# Mutating a minibinder against ScpB

The target is the SMC-Scp complex subunit ScpB from Actinomycetes.

Target sequence: MHHDFGDVDEADPVLAGRELEAVLESILLVVDTPVDEETLASVTGIDRRTIATTLRAMASGFDERGSGFDLRYAADGWRFYTRNEHAPYVERLLLDGARSKLTRAALETLAVVAYRQPLTRARVSAVRGVNVDGVMRTLLARGLIAEAGTDPETNATTYVTTEMFLERLGLASLADLPPLAPLLPDVDLIDDISEGLEDEPRFAKLNNRGGAARGTGGAIGTGPRQTDMDVDE

Starting binder: MNVFLRLFLKQMNKKTGKDFDPDDFNPSDPEDRKVYRKFVLFILDFLFQYGGDIGPASFDEDDEELQELFEDEFEKFFRRR

Co-folded model of the target and the binder:
């Protein structure tokens, strides 16, 4: 039993109004992922409907006063976002040049996993037509893909995209990716995506071997992504 | 995602001189499918750079800053300078 004479106060009154808003702001400030209303209700002791009403009022208030905070419901929860008009400033601070970019090889590999998951490394390599060991290791290290299980026929590890992948793209779910519904039975859209890039000479900086080797060093060319000298290859 | 496809087709029409119409666009059609393949990879790259910080649900097709950013990234993705 914990008992202090100085702690008998009303530190536990039902949160309301501006104080509830301040508490919600504090929680939202420190979370890395969207927080659902049920969790916010549990943490605050306030019913879910009041939480939702309060958050919507807060979001409207941020919009009306032109705040840099964009409070939104996405990915089954609430989170602060920046506003599109401020992106250039935020980008300069957070992305600092090419550090946030993927190599073309990593992007293509990530796309294969995103659309064909769960799948094995061998299947990713078959779709890409190249060895993907280094790129897969990089995607794993960045937390964009993860091991999900084993293929029952081969016992090889299968891979899927992660929650961090969705958060990085700003998507609520995999269903928000451009749909594959128009696929033809004979052609895998993922294969077609890779071939489409190779048909454009303008991608020579990353895939100067549309049949030809990418020069020495793994990333090269006079391409549009010159600041993207990737360390992950 | 419809906003991004419309912006993408606008840029593709400018680049190629074609007239893909967003309202008639059908990825099951062979010509439109070629363009759709390019869109899919481009938009993944674009969202990987900007989606998490901006919140794609907030994108407005008429936003001049979004249009400029999209155009700049389109040029980088499909063309050397």
């Amino acid at each position: 039993m914990h008992h202090d004479f100085g702690d008998v106060d009303e530190a536990d009154p039902v949160l309301a109004g501006r104080e509830l808003e301040a508490v919600l702001e504090s929680i939202l400030l420190v979370v890395d992922t969207p927080v659902d209303e049920e969790t916010l209700a549990s943490v605050t002791g306030i019913d879910r409907r009041t939480i939702a009403t309060t958050l919507r009022a807060m979001a409207s208030g941020f919009d009306e006063r032109g705040s840099g905070f964009d409070l939104r419901y996405a990915a089954d929860g609430w989170r602060f976002y920046t506003r599109n008009e401020h992106a250039p400033y935020v980008e300069r601070l957070l992305l600092d040049g090419a550090r946030s970019k993927l190599t073309r090889a990593a992007l293509e590999t990530l796309a294969v996993v995103a659309y064909r998951q769960p799948l094995t490394r061998a299947r990713v390599s078959a779709v890409r037509g190249v060895n993907v060991d280094g790129v897969m290791r990089t995607l794993l290290a960045r937390g964009l893909i993860a091991e999900a299980g084993t293929d029952p026929e081969t016992n090889a590890t299968t891979y899927v995209t992660t929650e961090m992948f969705l958060e990085r793209l700003g998507l609520a779910s995999l269903a928000d990716l451009p749909p594959l519904a128009p696929l033809l039975p004979d052609v895998d859209l993922i294969d077609d995506i890779s071939e489409g890039l190779e048909d454009e000479p303008r991608f020579a900086k990353l895939n100067n071997r549309g049949g030809a080797a990418r020069g020495t060093g793994g990333a090269i060319g006079t391409g549009p992504r010159q600041t993207d000298m990737d360390v992950d290859e | 995602m419809n906003v991004f496809l419309r912006l993408f087709l606008k840029q593709m029409n400018k680049k190629t001189g074609k007239d893909f119409d967003p309202d008639d666009f059908n990825p099951s059609d062979p010509e439109d499918r070629k363009v759709y393949r390019k869109f899919v990879l481009f938009i993944l790259d674009f969202l990987f750079q900007y989606g998490g910080d901006i919140g794609p649900a907030s994108f407005d097709e008429d936003d001049e800053e979004l249009q400029e950013l999209f155009e700049d990234e389109f040029e980088k993705f499909f063309r050397r300078r």

The 81-residue binder docks mainly through its second helix. There, V40, L41, L44, L47 and F48 meet a largely hydrophobic target surface including L102, L107, A111, Y115, L169, P178 and L197. Binder R37 and K38 form salt bridges with target D192 and E200, while F77, on the binder's third helix, touches target R104 and F203.

All structures and outcomes here are computed predictions, untested by experiment. Each round mutates the template, the best binder so far, and is compared with it.

## Round 1

R to M at position 37 is expected to help. The arginine's salt bridge with target D192 goes, but in a shifted pose methionine still touches D192 and adds target L180 and I193. A flexible nonpolar side chain probably suits these hydrophobic neighbors better than a charge. This design becomes the template.

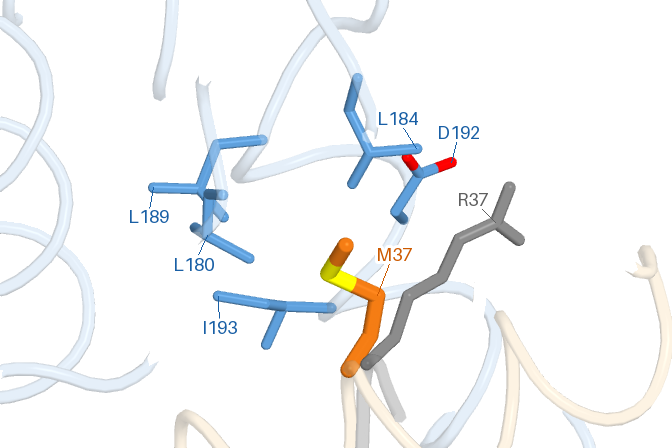
R to M at position 37 (old side chain gray, new orange), with target L180, D192 and I193 in blue. In every panel, a dashed line is a polar contact in that particular model; the text counts only contacts that most of the models share.

## Round 2

P to Y at position 27 and F to Y at position 48 together give higher predicted affinity. Loop residue 27 still meets target L183. Y48 retains target L102, L144, R168 and L169 but loses R142 as the binder moves. These contacts do not explain the gain. Both tyrosines carry forward.

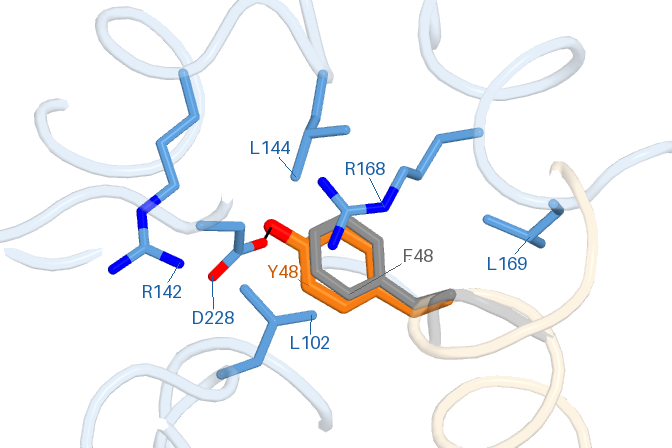
F to Y at position 48 near target L102, L144 and R168, with the old binder overlaid on the new pose.

## Round 3

Y to F at position 50, F to P at position 77 and R to H at position 80 are predicted to be very damaging. Position 50 loses target L95, position 77 loses target L107, and position 80 remains unengaged. Proline may also disrupt the third helix, though the effects cannot be separated. The template stays.

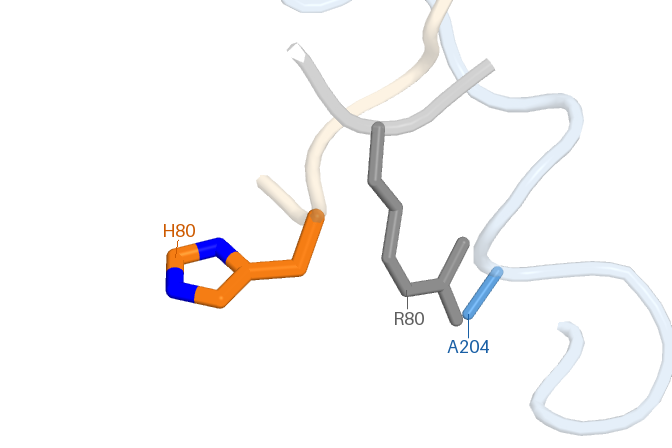
R to H at position 80 near target A204, with the old binder overlaid on the new pose.

## Round 4

With K to R at position 38, L to Y at position 47 and E to P at position 73, predicted affinity is much lower. Y47 adds target L171 to L169, while R38 loses a faint contact with target G196. Position 73 has no lasting target contact either way, but proline there could destabilize its helix. None is kept.

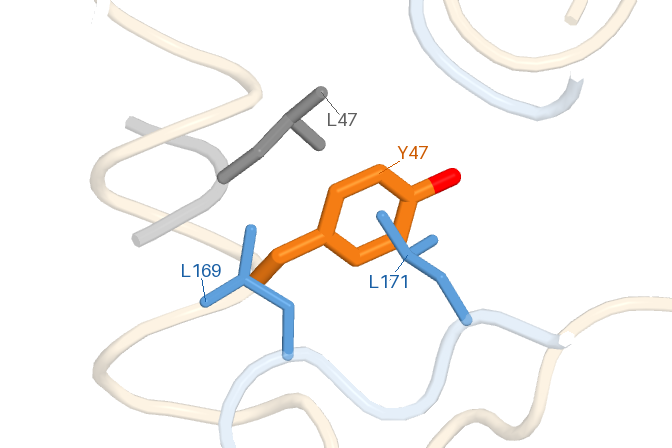
L to Y at position 47 beside target L169 and L171.

## Round 5

Q to H at position 49, G to E at position 52 and R to P at position 79 are predicted to be advantageous. H49 firms up a marginal contact with target K101. E52 keeps the backbone hydrogen bond to target R168 and now rests against that residue, while loop residue P79 reaches target R202. In the adjusted pose, binder K38 pairs with target E200 and binder Y48 hydrogen-bonds to the target's S100 backbone. The credit is shared, and all three enter the template.

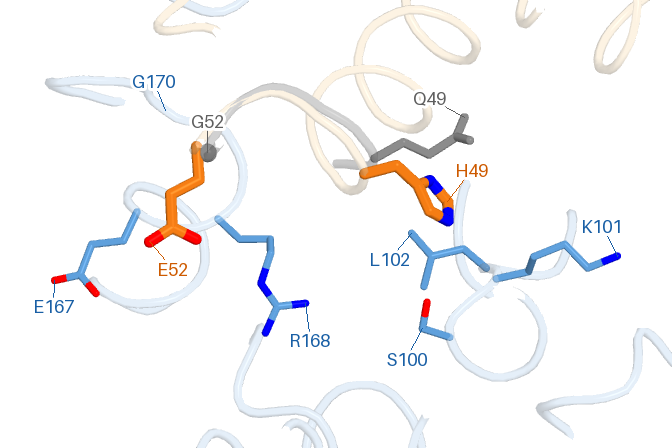
G to E at position 52 and Q to H at position 49, with target K101 and R168.

## Round 6

K to L at position 34 with Y to A at position 36 is expected to hurt. Residue 34 only grazes the target either way. A36 still touches target L180 but cannot make tyrosine's hydrogen bond to the target's P179 backbone. That loss, and the broken salt bridge from binder K38 to target E200, may contribute. Both are dropped.

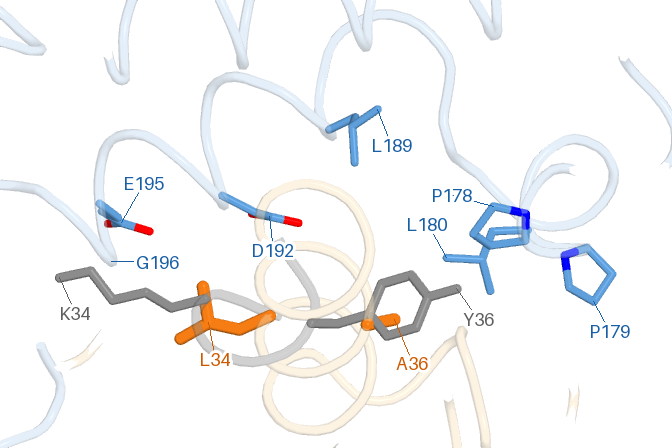
Y to A at position 36 and K to L at position 34, near target P179, L180 and D192.

## Round 7

Predicted affinity is lower after M to A at position 1, F to Y at position 39 and F to Y at position 77. A1 loses target P178, which Y39 retains. Y77 keeps target L107 but exchanges L197 and F203 for R104, plausibly weakening a hydrophobic cluster. The template is unchanged.

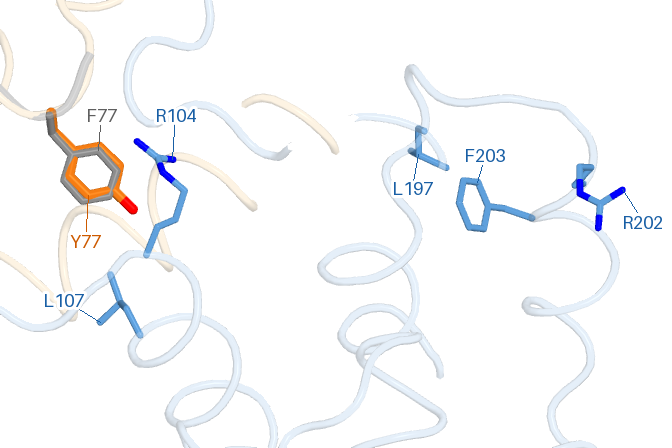
F to Y at position 77 among target R104, L107, L197 and F203.

## Round 8

K to Y at position 76 is predicted to be tolerated, with no clear gain. Lysine only brushes target R202, whereas tyrosine contacts both K101 and R202. Binder Y48, however, loses its hydrogen bond to target S100, perhaps offsetting this. The template keeps lysine.

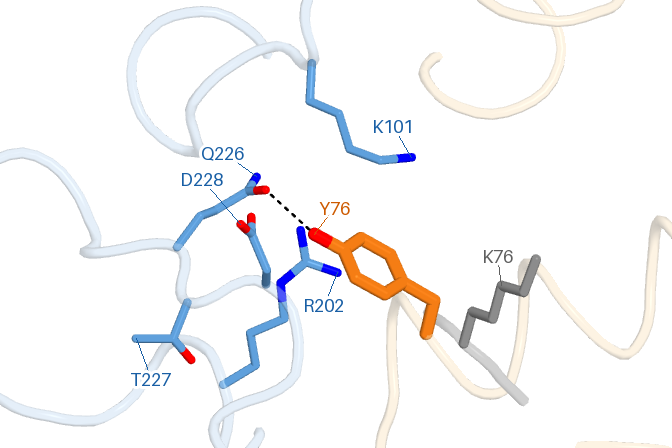
K to Y at position 76 beside target K101 and R202.

## Round 9

L to A at position 47 is expected to hurt. Both residues touch target L169, but alanine presumably buries less nonpolar surface against it. Leucine stays.

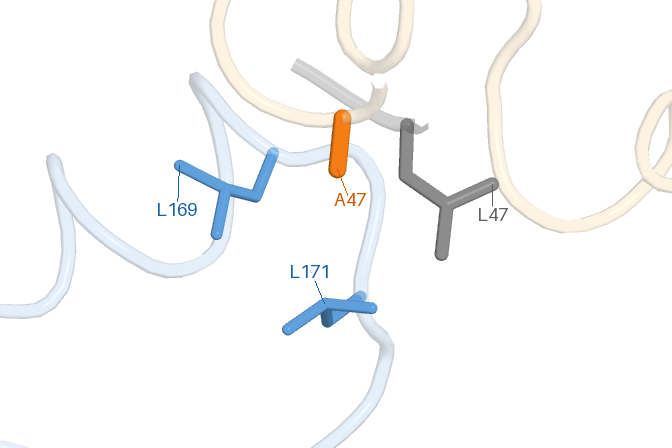
L to A at position 47 beside target L169 and L171.

## Round 10

F to D at position 77 plus P to L at position 79 is predicted to be damaging. Position 77 loses target L107, L197 and F203, a patch poorly suited to a carboxylate, and position 79 loses target R202. Neither mutation is retained.

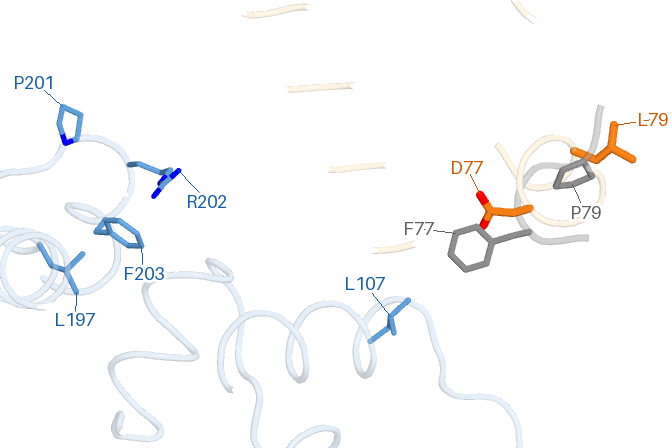
F to D at position 77 and P to L at position 79, near target L197, R202 and F203.

## Round 11

K to R at position 34, L to F at position 41 and E to S at position 52 lower the predicted affinity. R34 remains peripheral, and F41 meets the same target residues as leucine: L107, E108, I193 and L197. S52 keeps the backbone hydrogen bond to target R168 but no longer rests against it. No single cause is established, and the template stands.

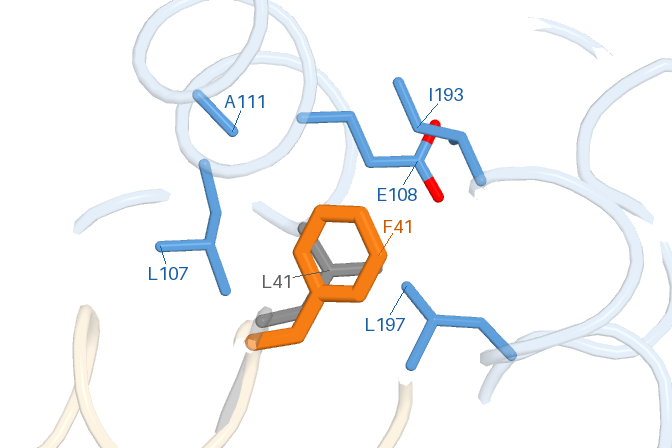
L to F at position 41 among target L107, E108, I193 and L197.

## Round 12

F to Y at position 77, now alone, is expected to hurt substantially. Tyrosine hydrogen-bonds to target R104 but leaves L107, L197 and F203. The binder repositions, and its Y36 loses the hydrogen bond to target P179. The hydroxyl seems to favor a polar partner at the cluster's expense. Why the penalty exceeds round 7's is unclear. Phenylalanine stays.

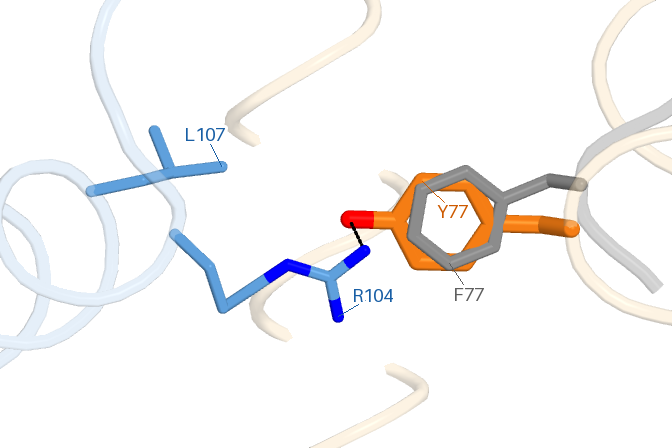
F to Y at position 77 near target R104 and L107, with the old binder overlaid on the new pose.

## Round 13

Predicted affinity is lower with K to V at position 38. Lysine touches target G196 and forms salt bridges with D199 and E200, while valine makes no lasting contact. It probably lacks the reach and charge this acidic patch favors. Lysine is retained.

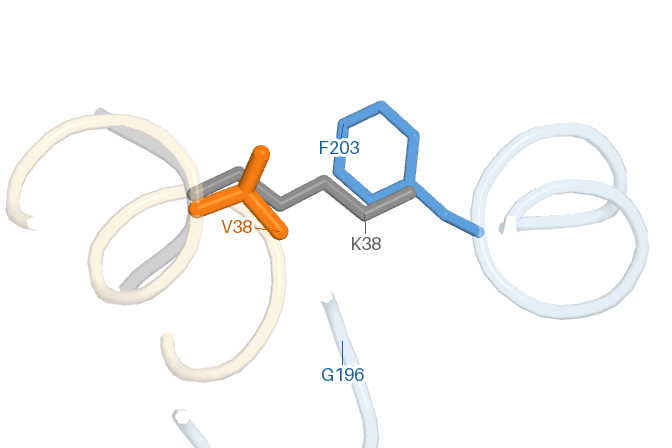
K to V at position 38 near target G196 and F203, with the old binder overlaid on the new pose.

## Round 14

L to D at position 41 with F to Y at position 77 is predicted to be strongly damaging. D41 gives up leucine's hydrophobic contacts and pairs with target R202, but also approaches the like-charged E200. Y77 disengages from the target. Since that tyrosine is costly alone, aspartate's share is uncertain. Both are discarded.

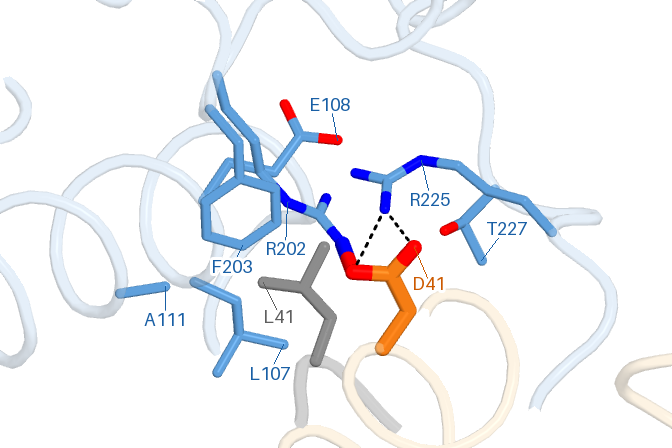
L to D at position 41 near target L107, E108 and R202.

## Round 15

K to H at position 34 leaves predicted affinity about the same. Histidine turns faint contacts into a steadier one with target G196 and a hydrogen bond to D199, while binder Y48 loses its bond to target S100. The template keeps lysine.

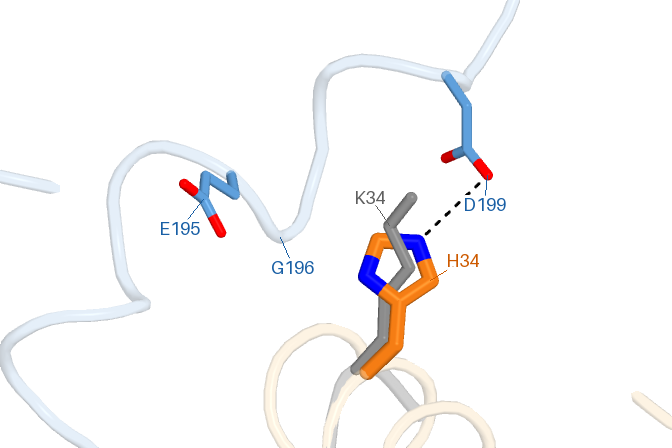
K to H at position 34 beside target E195, G196 and D199.

## Round 16

R to L at position 33, L to F at position 44 and F to V at position 77 give much lower predicted affinity. F44 extends beyond target A111 to neighbors including Y115, F165 and L177. However, position 33 loses target L189, and V77 retains only target F203. Those losses or crowding by the new ring could be responsible. None carries forward.

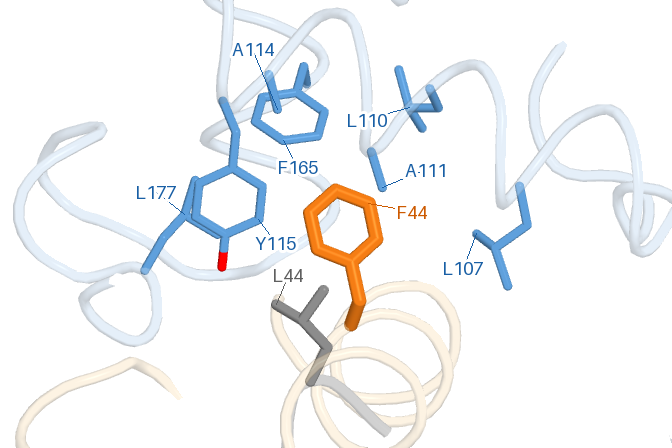
L to F at position 44 among target A111, Y115, F165 and L177.

## The final design

The best design comes from round 5 and carries Y27, M37, Y48, H49, E52 and P79. Its interface is modelled confidently, and its predicted affinity is much higher than the starting binder's.

Final binder: MNVFLRLFLKQMNKKTGKDFDPDDFNYSDPEDRKVYMKFVLFILDFLYHYGEDIGPASFDEDDEELQELFEDEFEKFFPRR

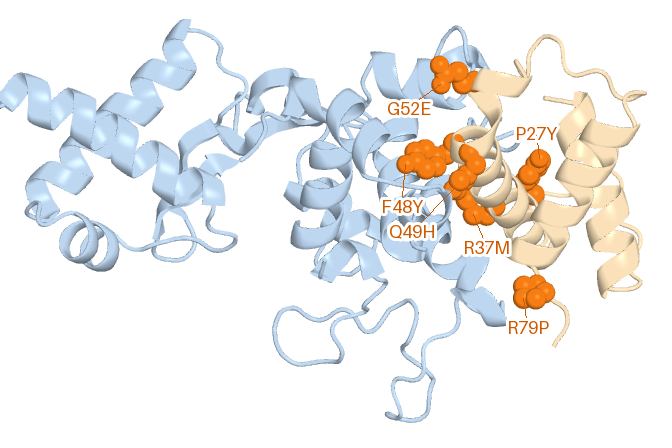
The final complex, with the target pale blue, the binder pale orange and side chains that differ from the start as orange spheres.

## What this target wants

The predictions favor a hydrophobic face on the binder's second helix, edged with polar contacts. Single mutations support binder M37 near target L189 and I193, L47 against target L169, K38 beside target D199 and E200, and F77 against target L107, L197 and F203.

Evidence is less direct for leucines at binder positions 41 and 44, tyrosines at 36 and 48 that combine packing with hydrogen bonds, and Y27, H49, E52 and P79, all changed only in combination.

The predictions argue against shrinking residue 47, replacing K38 with a short nonpolar residue, or adding even a hydroxyl to F77. Designs with new helical prolines or aspartate in the hydrophobic patch also fare poorly, though always alongside other mutations. Extra contacts at peripheral positions 34 and 76 bring no clear predicted benefit.